The target was a lipocalin-like domain-containing protein from Flavobacteriaceae, possibly a single domain of it.

Target sequence: MKTKTLFFITLFGILFASCESELSTKDFMVDSWQTTYLKIEMVTVNKTDSLQVYEDKFENNPTLVAQSKYNKDGTFSAWFKNKKGEQVSKSTGKWNVVKDSLTVEFNYGGRDMKVSYFITKTDEGFIGKSTYDWDEDGDFDDLLTMETKRIKTD

Starting nanobody, numbered sequentially along the chain: QVQLQESGGGLVQAGGSLRLSCTYSGQIFSILALGWFRQAPGKERETVATIIVNSGSTQYADAVKGRFTISRDNAKDTVYLEMNSLKPEDTAVYYCASLRYLVTFPAEYNWGQGTQVTVSS

Predicted structure:
């Protein structure tokens, strides 16, 4: 009697482990986020020879708080916060996800801009990776890595 | 927005020196890097020197290494290009630029108006 009961519990546990539910990356992105890590690897000086790196772990500069919100209707917003907690420099645009590729479109300074990130989910947020051309030389060899955490209310 | 204003250009003889200045203002808290770029007539714009704001790390084009120095004065919100041992091939319009983080989007350049440097032989 005890052996059959133990066997039944074990079988039930295996079934639950096999039936995991996973949010699509699109559904996962519908939230508010804070940037916790930024690295930019720039191949812009001498085009062939040197890699210059910007890196910020947001541990020692609490005055730079960068946040974003992705809405179910395909709109997004992003902003900085000052030391008083006030939003500054708000930007708005559109977003979409296909598989794990996030695309963001926005207007900045009268120009329409479009950028794509490869998204990896993490326990606290996500990692976004993108390539871009910051010196506008046509080589998309500059690499951005962004890590985020979900903003918790209360 | 970030605004950039260059100054310090002019006419100088080969072997001479100049210091360029660039004052930046506006939403400067979003600046990740600053740089000097140059464009000679009939040529593409090229990187001269860059500086990373938080680390102070610098990089230089091969053509200017050992002759040019980029530096930053945080108290004055100013980046400098000290140019020594100038050559006629350094003749160009020099531009200051800032690389910014726009939160969910990578860098955006903001450019100054440029300052002419002319090196006579």
């Amino acid at each position: 009697m005890k052996t059959k009961t133990l066997f039944f519990i074990t079988l039930f546990g295996i079934l639950f482990a096999s039936c995991e539910s996973e949010l699509s990356t699109k559904d996962f992105m519908v939230d508010s986020w804070q940037t916790t890590y930024l690295k930019i690897e720039m191949v812009t000086v001498n085009k062939t020879d040197s890699l210059q790196v910007y890196e910020d772990k947001f541990e020692n500069n609490p005055t730079l708080v960068a946040q974003s919100k992705y809405n179910k209707d395909g709109t997004f917003s992003a902003w900085f916060k000052n030391k008083k907690g006030e939003q500054v420099s708000k930007s708005t645009g559109k977003w979409n996800v296909v598989k794990d590729s996030l695309t963001v479109e926005f207007n900045y300074g009268g120009r329409d801009m479009k950028v794509s990130y490869f998204i990896t989910k993490t326990d606290e947020g996500f990692i976004g990776k993108s390539t871009y051309d910051w010196d506008e030389d046509g080589d998309f060899d500059d690499l951005l890595t962004m890590e985020t955490k979900r903003i918790k209310t209360d | 927005q970030v605004q950039l204003q260059e100054s310090g250009g002019g006419l100088v003889q080969a072997g001479g020196s100049l210091r360029l200045s660039c004052t930046y203002s506006g939403q400067i808290f979003s600046i990740l890097a600053l740089g000097w770029f140059r464009q000679a007539p009939g040529k593409e714009r090229e990187t001269v020197a860059t500086i990373i704001v938080n680390s102070g790390s610098t990089q230089y084009a091969d053509a200017v290494k050992g002759r040019f120095t980029i530096s930053r004065d945080n108290a004055k919100d100013t980046v400098y290009l000290e140019m020594n041992s100038l050559k006629p091939e350094d003749t160009a319009v020099y531009y200051c630029a800032s690389l910014r983080y726009l939160v969910t989007f990578p860098a955006e350049y903001n450019w100054g108006q440029g300052t002419q440097v002319t090196v006579s032989s």

All structures and binding outcomes here were predicted by computer, not measured.

The first step changed the binder's Phe105 to Val and Tyr109 to Lys, with no appreciable effect on predicted binding. In the CDR3 loop, Phe105 had lain against the target's Phe106, Met113 and Val115, whereas the shorter valine reached only Val115. Lys109 stayed beside target Trp134 and formed a salt bridge with Glu136. A loss and a gain may have cancelled, and the starting design was retained.

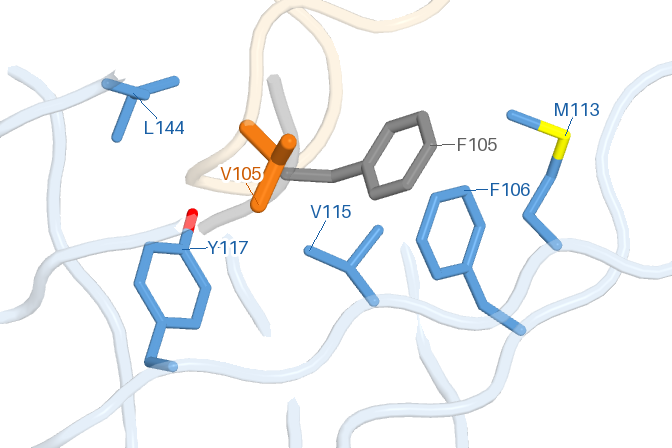
Phe105 to Val near target Phe106, Met113 and Val115, with the old side chain gray, the new one orange and target residues blue. Only one of the repeated predictions is pictured each time, with dashes for its possible hydrogen bonds; a bond that most other predictions lack is treated as absent in the text.

Changing Arg100 to Lys and Asn110 to Asp also left the prediction about level. Lysine preserved the positive charge and the hydrogen bond to target Tyr108, while Asp110 bonded to that same tyrosine, which the asparagine had only grazed. The extra contact brought no clear advantage, and neither replacement was kept.

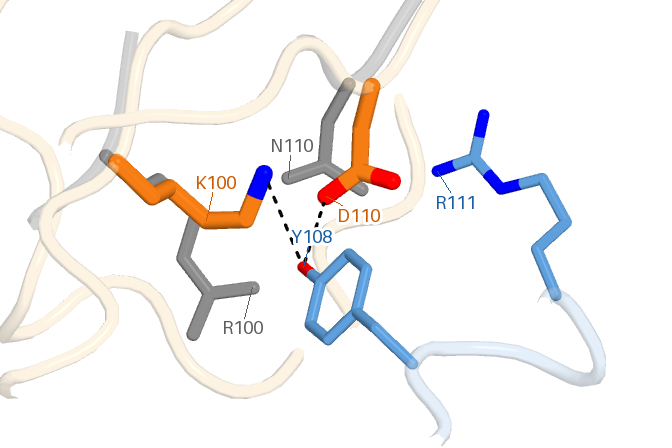
Arg100 to Lys and Asn110 to Asp, with target Tyr108 and Arg111.

Next came Leu102 to Trp and Pro106 to Tyr, a pair predicted to diminish binding. Tryptophan found no partner beyond target Tyr108, which leucine already touched. Pro106 had nestled among the target's Val115, Tyr117, Tyr132 and Leu144, but tyrosine lay against Tyr132 and Trp134 instead. The bulky rings may have suited this stretch of CDR3 poorly, and both were dropped.

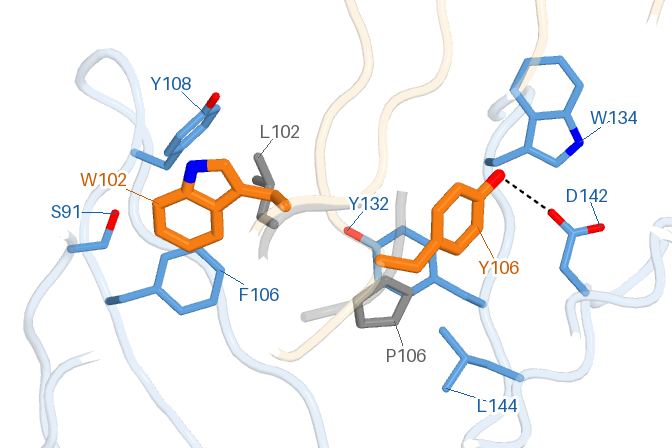
Leu102 to Trp and Pro106 to Tyr, with target Tyr108, Tyr132 and Trp134.

With Thr50 to Gln and Glu108 to Lys, the design came out behind in the prediction and was discarded. The threonine, in CDR2, had hydrogen-bonded to target Gln52, and the longer glutamine did not. Reversing the charge at binder position 108 traded a salt bridge with target Arg111 for one with Glu136. The binder's Asn54, Ser57 and Gln59 also lost hydrogen bonds, so a loosened CDR2 was a plausible cause.

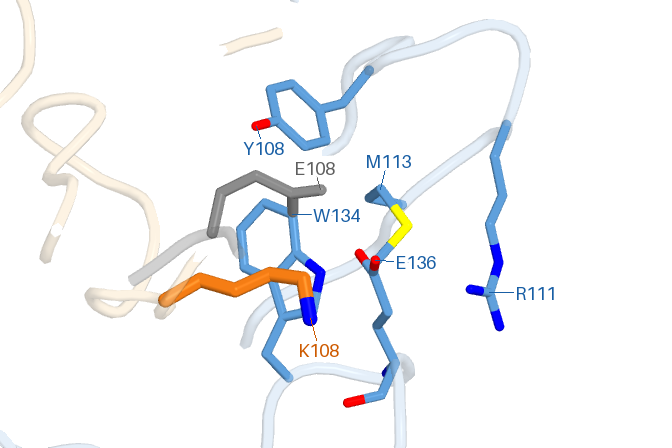
Glu108 to Lys, with target Arg111, Trp134 and Glu136.

The following step combined Asn54 to Glu, Arg100 to Met and Tyr109 to His, and was predicted to diminish binding. Asn54 had rested on target Tyr54 and bonded to the backbone of Glu55; glutamate, unable to donate a hydrogen bond when charged, lost that link. Methionine likewise gave up the arginine's bond to target Tyr108. His109 gained a bond to the backbone of target Trp134, apparently too little compensation, and the starting design stood.

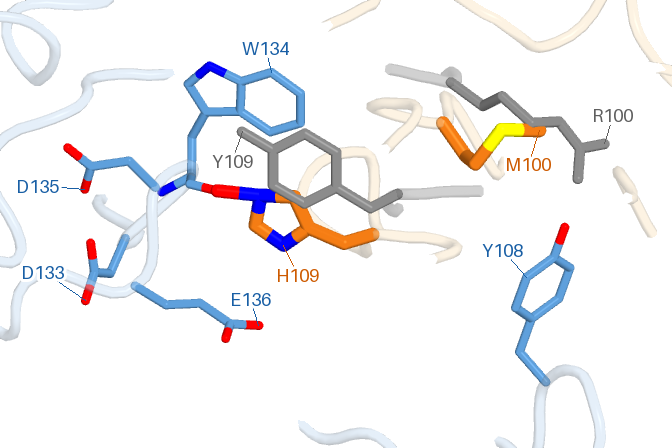
Arg100 to Met and Tyr109 to His, with target Tyr108 and Trp134.

Ile52 to Asn, together with Tyr109 to Leu, came out behind in the prediction and was not adopted. The isoleucine had presented a nonpolar surface to the target's Gln52 and Tyr54. In a shifted pose, the new asparagine bonded to the backbone of target Glu55, while the binder's Asn54 lost that bond and Thr50 lost its own to Gln52. Leu109 still touched target Trp134, so the disturbance in CDR2 seemed the likelier explanation.

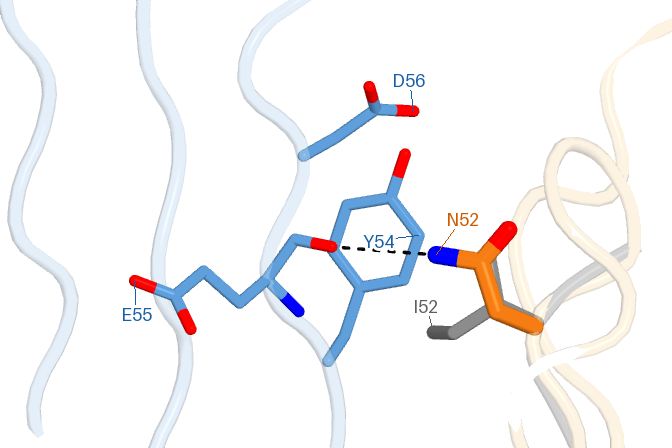
Ile52 to Asn near target Tyr54, Glu55 and Asp56, with the old binder laid onto the new pose.

Replacing Phe29 with Leu and Val103 with Pro was predicted to boost binding. In CDR1, the leucine kept contact with target Leu64 and added Thr63, but let go of Phe80 and Val88. Where valine had met the target's Ala66, Ala78 and Phe80, proline sat against Ala78, Trp79, Phe80 and Ser89. Its compact ring restricts the backbone and may have steadied CDR3, whose Phe105 now reached target Leu38 and Ala66. The two contributions could not be separated, and both entered the best design so far.

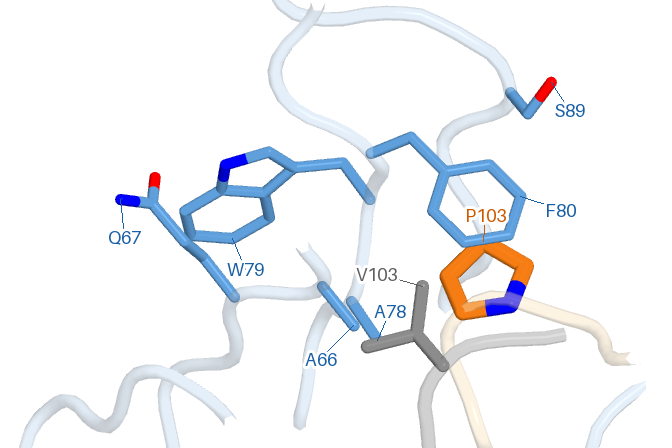
Val103 to Pro, with target Ala78, Trp79, Phe80 and Ser89.

When the next step changed Ile52 to Asp and Phe105 to Pro, the design came out far behind in the prediction and was rejected. No reliable binding arrangement emerged, so only the old contacts offered clues. Aspartate put a charge where isoleucine had touched the target's Met42, Gln52 and Tyr54. Proline removed a ring that had lain among target Leu38, Ala66, Leu144 and Met146, along with a backbone NH that could donate a hydrogen bond. Either could have been damaging.

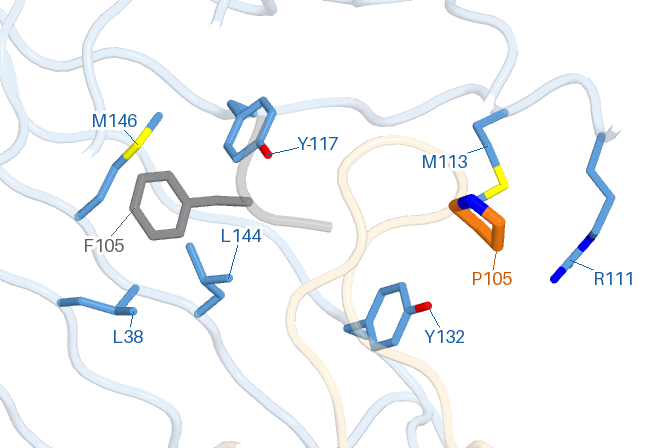
Phe105 to Pro near target Leu38, Tyr117, Leu144 and Met146, with the variant laid onto the earlier design's pose.

Thr58 to Phe, Ala107 to Leu and Tyr109 to Leu together came out ahead in the prediction. Binder position 58 only brushed target Gln52 before and after, and position 109 stayed on Trp134. The clearest difference was at 107, where alanine had touched target Tyr132 and leucine extended to Ile40 and Leu144 as well. Filling this hydrophobic space probably helped, although that replacement was not tested alone. All three were carried into the best design so far.

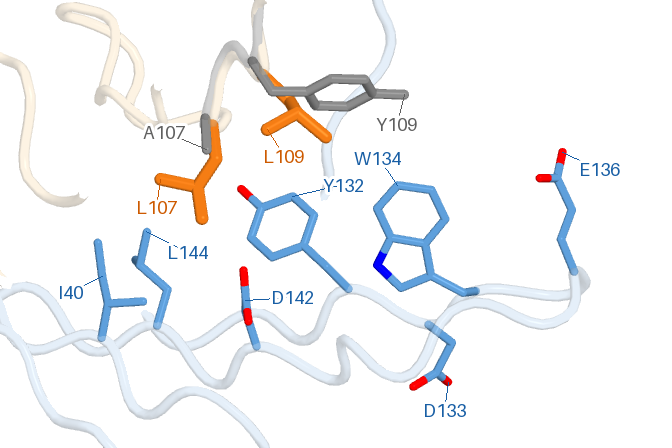
Ala107 to Leu and Tyr109 to Leu, with target Ile40, Tyr132, Trp134 and Leu144.

A step with Leu32 to Phe, Leu102 to Tyr and Phe105 to Leu was predicted to diminish binding sharply. The pose shifted, and Phe32 kept the target's Ile40 and Tyr54 but lost Met42. Tyr102 moved from target Phe106 and Tyr108 over to Phe80, Ser89 and Ser91. Leu105 took up the vacated contacts, abandoning the patch around target Leu38, Leu144 and Met146. CDR3 appeared to have lost its seating, and none of these replacements was kept.

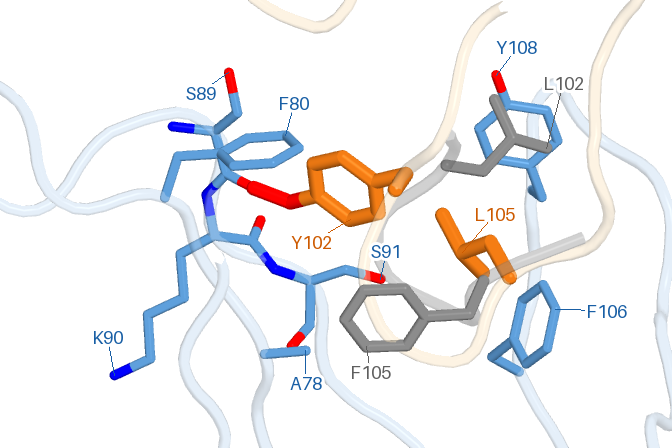
Leu102 to Tyr and Phe105 to Leu near target Phe80, Ser89, Phe106 and Tyr108, with the old binder laid onto the new pose.

Thr104 to Val and Leu107 to Ala left the design far behind in the prediction. Valine resembles threonine without the hydroxyl, and it retained both the contact with target Phe76 and the backbone bond to Tyr117, so those contacts explained little. Alanine kept target Ile40 but no longer reached Tyr132 or Leu144, and the pose shifted. This supported a role for Leu107 without excluding one for the threonine's hydroxyl. Both original residues stayed.

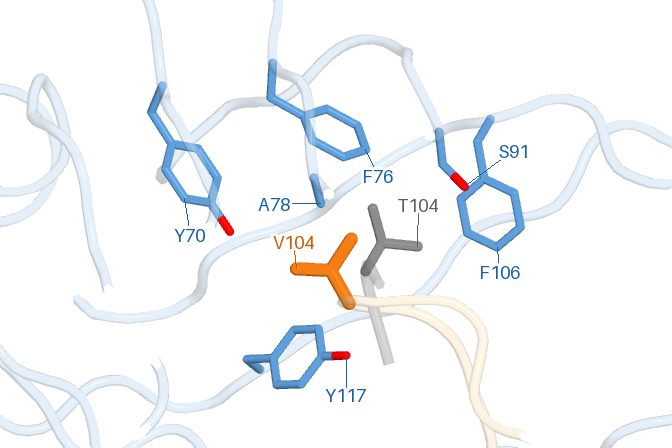
Thr104 to Val, with target Phe76 and Tyr117.

Then Asn54 to Val and Pro103 to Ser were tried, and were predicted to diminish binding greatly. The binder took up a different pose. Valine, lacking a polar side chain, lost the bond to the backbone of target Glu55, while serine left the surface around Trp79 and Phe80 and made only glancing contacts elsewhere. Holds in both CDR2 and CDR3 had gone, which plausibly explained the size of the setback. The variant was set aside.

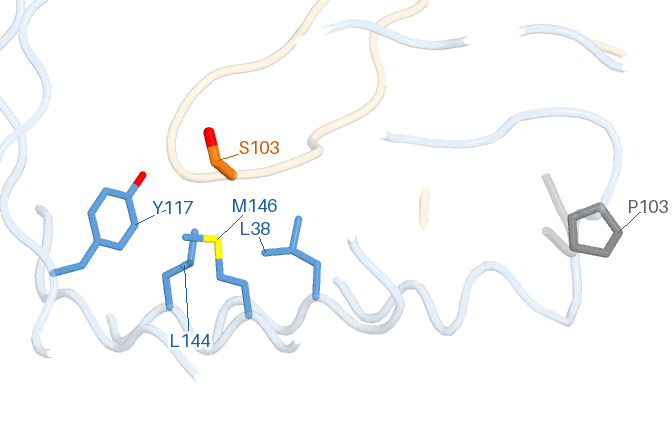
Pro103 to Ser near target Leu38, Tyr117, Leu144 and Met146, with the old binder laid onto the new pose.

Leu32 to Tyr with Glu108 to Ile made little difference to predicted binding, and the best design so far stood. Tyrosine met the same target residues as leucine: Ile40, Met42 and Tyr54. Isoleucine still rested on target Tyr108, though without the glutamate's hydrogen bond. Position 32 could apparently accommodate a ring, and the charge at binder position 108 seemed dispensable by this stage.

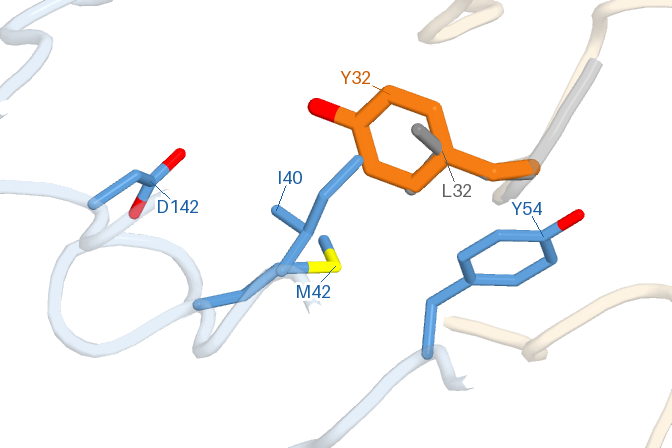
Leu32 to Tyr, with target Ile40, Met42 and Tyr54.

The design carrying Leu32 to Val and Pro106 to Lys came out ahead in the prediction. Though smaller, valine still touched the target's Ile40, Met42 and Tyr54. Lysine kept the proline's contacts with target Phe106 and Val115, added Tyr132, and hydrogen-bonded to the backbone of Lys114. Its flexible carbon chain can lie along hydrophobic groups while its tip seeks a polar partner, a likely source of the gain. Both replacements joined the best design so far.

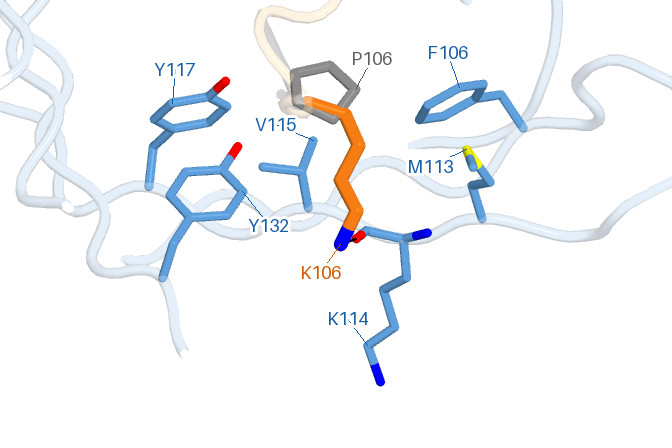
Pro106 to Lys, with target Phe106, Lys114, Val115 and Tyr132.

Changing Val32 to Ile and Pro103 to Tyr was predicted to diminish binding, and neither was retained. Isoleucine lost contact with target Met42 despite being larger. Tyrosine kept the proline's partners and added target Ser91, but the binder's Gln27 lost its bond to Ser89 and Ser30 came off Phe80. The larger ring may have gained contact at the expense of neighboring CDR1.

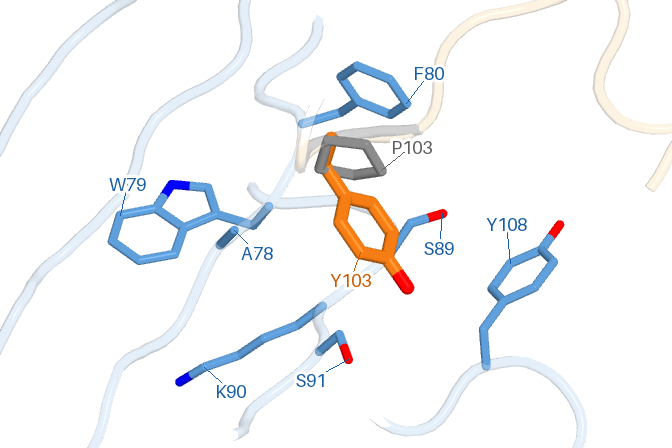
Pro103 to Tyr, with target Trp79, Phe80, Ser89 and Ser91.

Ser30 to Gln and Pro103 to Phe came out behind in the prediction and were dropped. Glutamine touched target Phe80 just as serine had. Phenylalanine left the target's Phe80 and Ser89 for Ser91, Phe106 and Tyr108, while the binder's Gln1, Gln27 and Lys106 lost hydrogen bonds. As with tyrosine, an aromatic ring at 103 seemed to unsettle its surroundings.

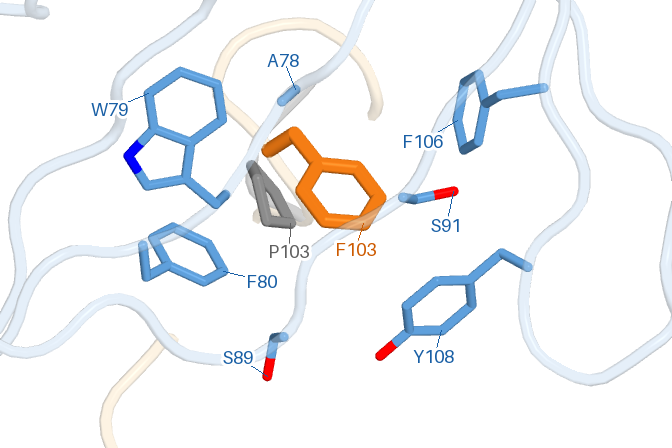
Pro103 to Phe, with target Phe80, Ser89, Ser91, Phe106 and Tyr108.

The best design overall carried Phe29 to Leu, Leu32 to Val, Thr58 to Phe, Val103 to Pro, Pro106 to Lys, Ala107 to Leu and Tyr109 to Leu. It came out far ahead of the start in the prediction, with a confidently modelled interface.

Final sequence: QVQLQESGGGLVQAGGSLRLSCTYSGQILSIVALGWFRQAPGKERETVATIIVNSGSFQYADAVKGRFTISRDNAKDTVYLEMNSLKPEDTAVYYCASLRYLPTFKLELNWGQGTQVTVSS

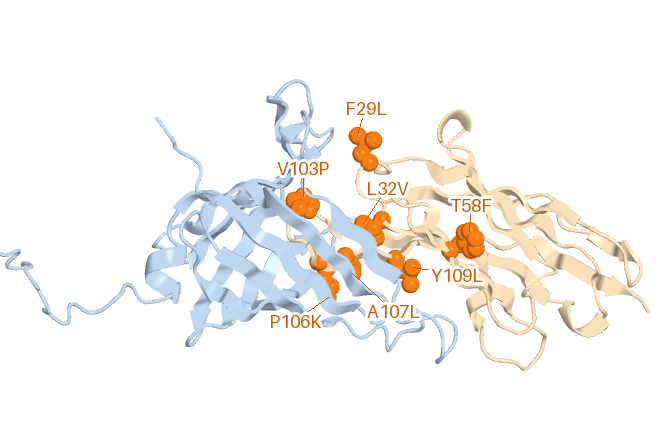
The final complex, with the target pale blue, the binder pale orange and side chains that differ from the start as orange spheres.

Because replacements came in groups, the preferences at single positions remained inferences. The predictions favored a closely fitted, largely hydrophobic CDR3: compact proline at 103 against target Trp79 and Phe80, threonine at 104 by Phe76, phenylalanine at 105 among Leu38, Leu144 and Met146, and leucine at 107 against Ile40, Tyr132 and Leu144. At 106 they favored lysine, long enough to cross target Val115 and bond to the backbone of Lys114. Elsewhere, they favored valine at 32 and isoleucine at 52 against target Met42 and Tyr54, with the small polar Thr50 and Asn54 bonding to target Gln52 and the backbone of Glu55. Binder positions 108 and 109 appeared more tolerant.

The predictions disfavored designs with aromatic rings at 102, 103 or 106, serine at 103, a polar or charged residue at 52, or lost hydrogen bonds at 50 and 54. Once Pro103 was in place, designs that gave up Phe105, or Thr104 and Leu107 together, were among those predicted to diminish binding most.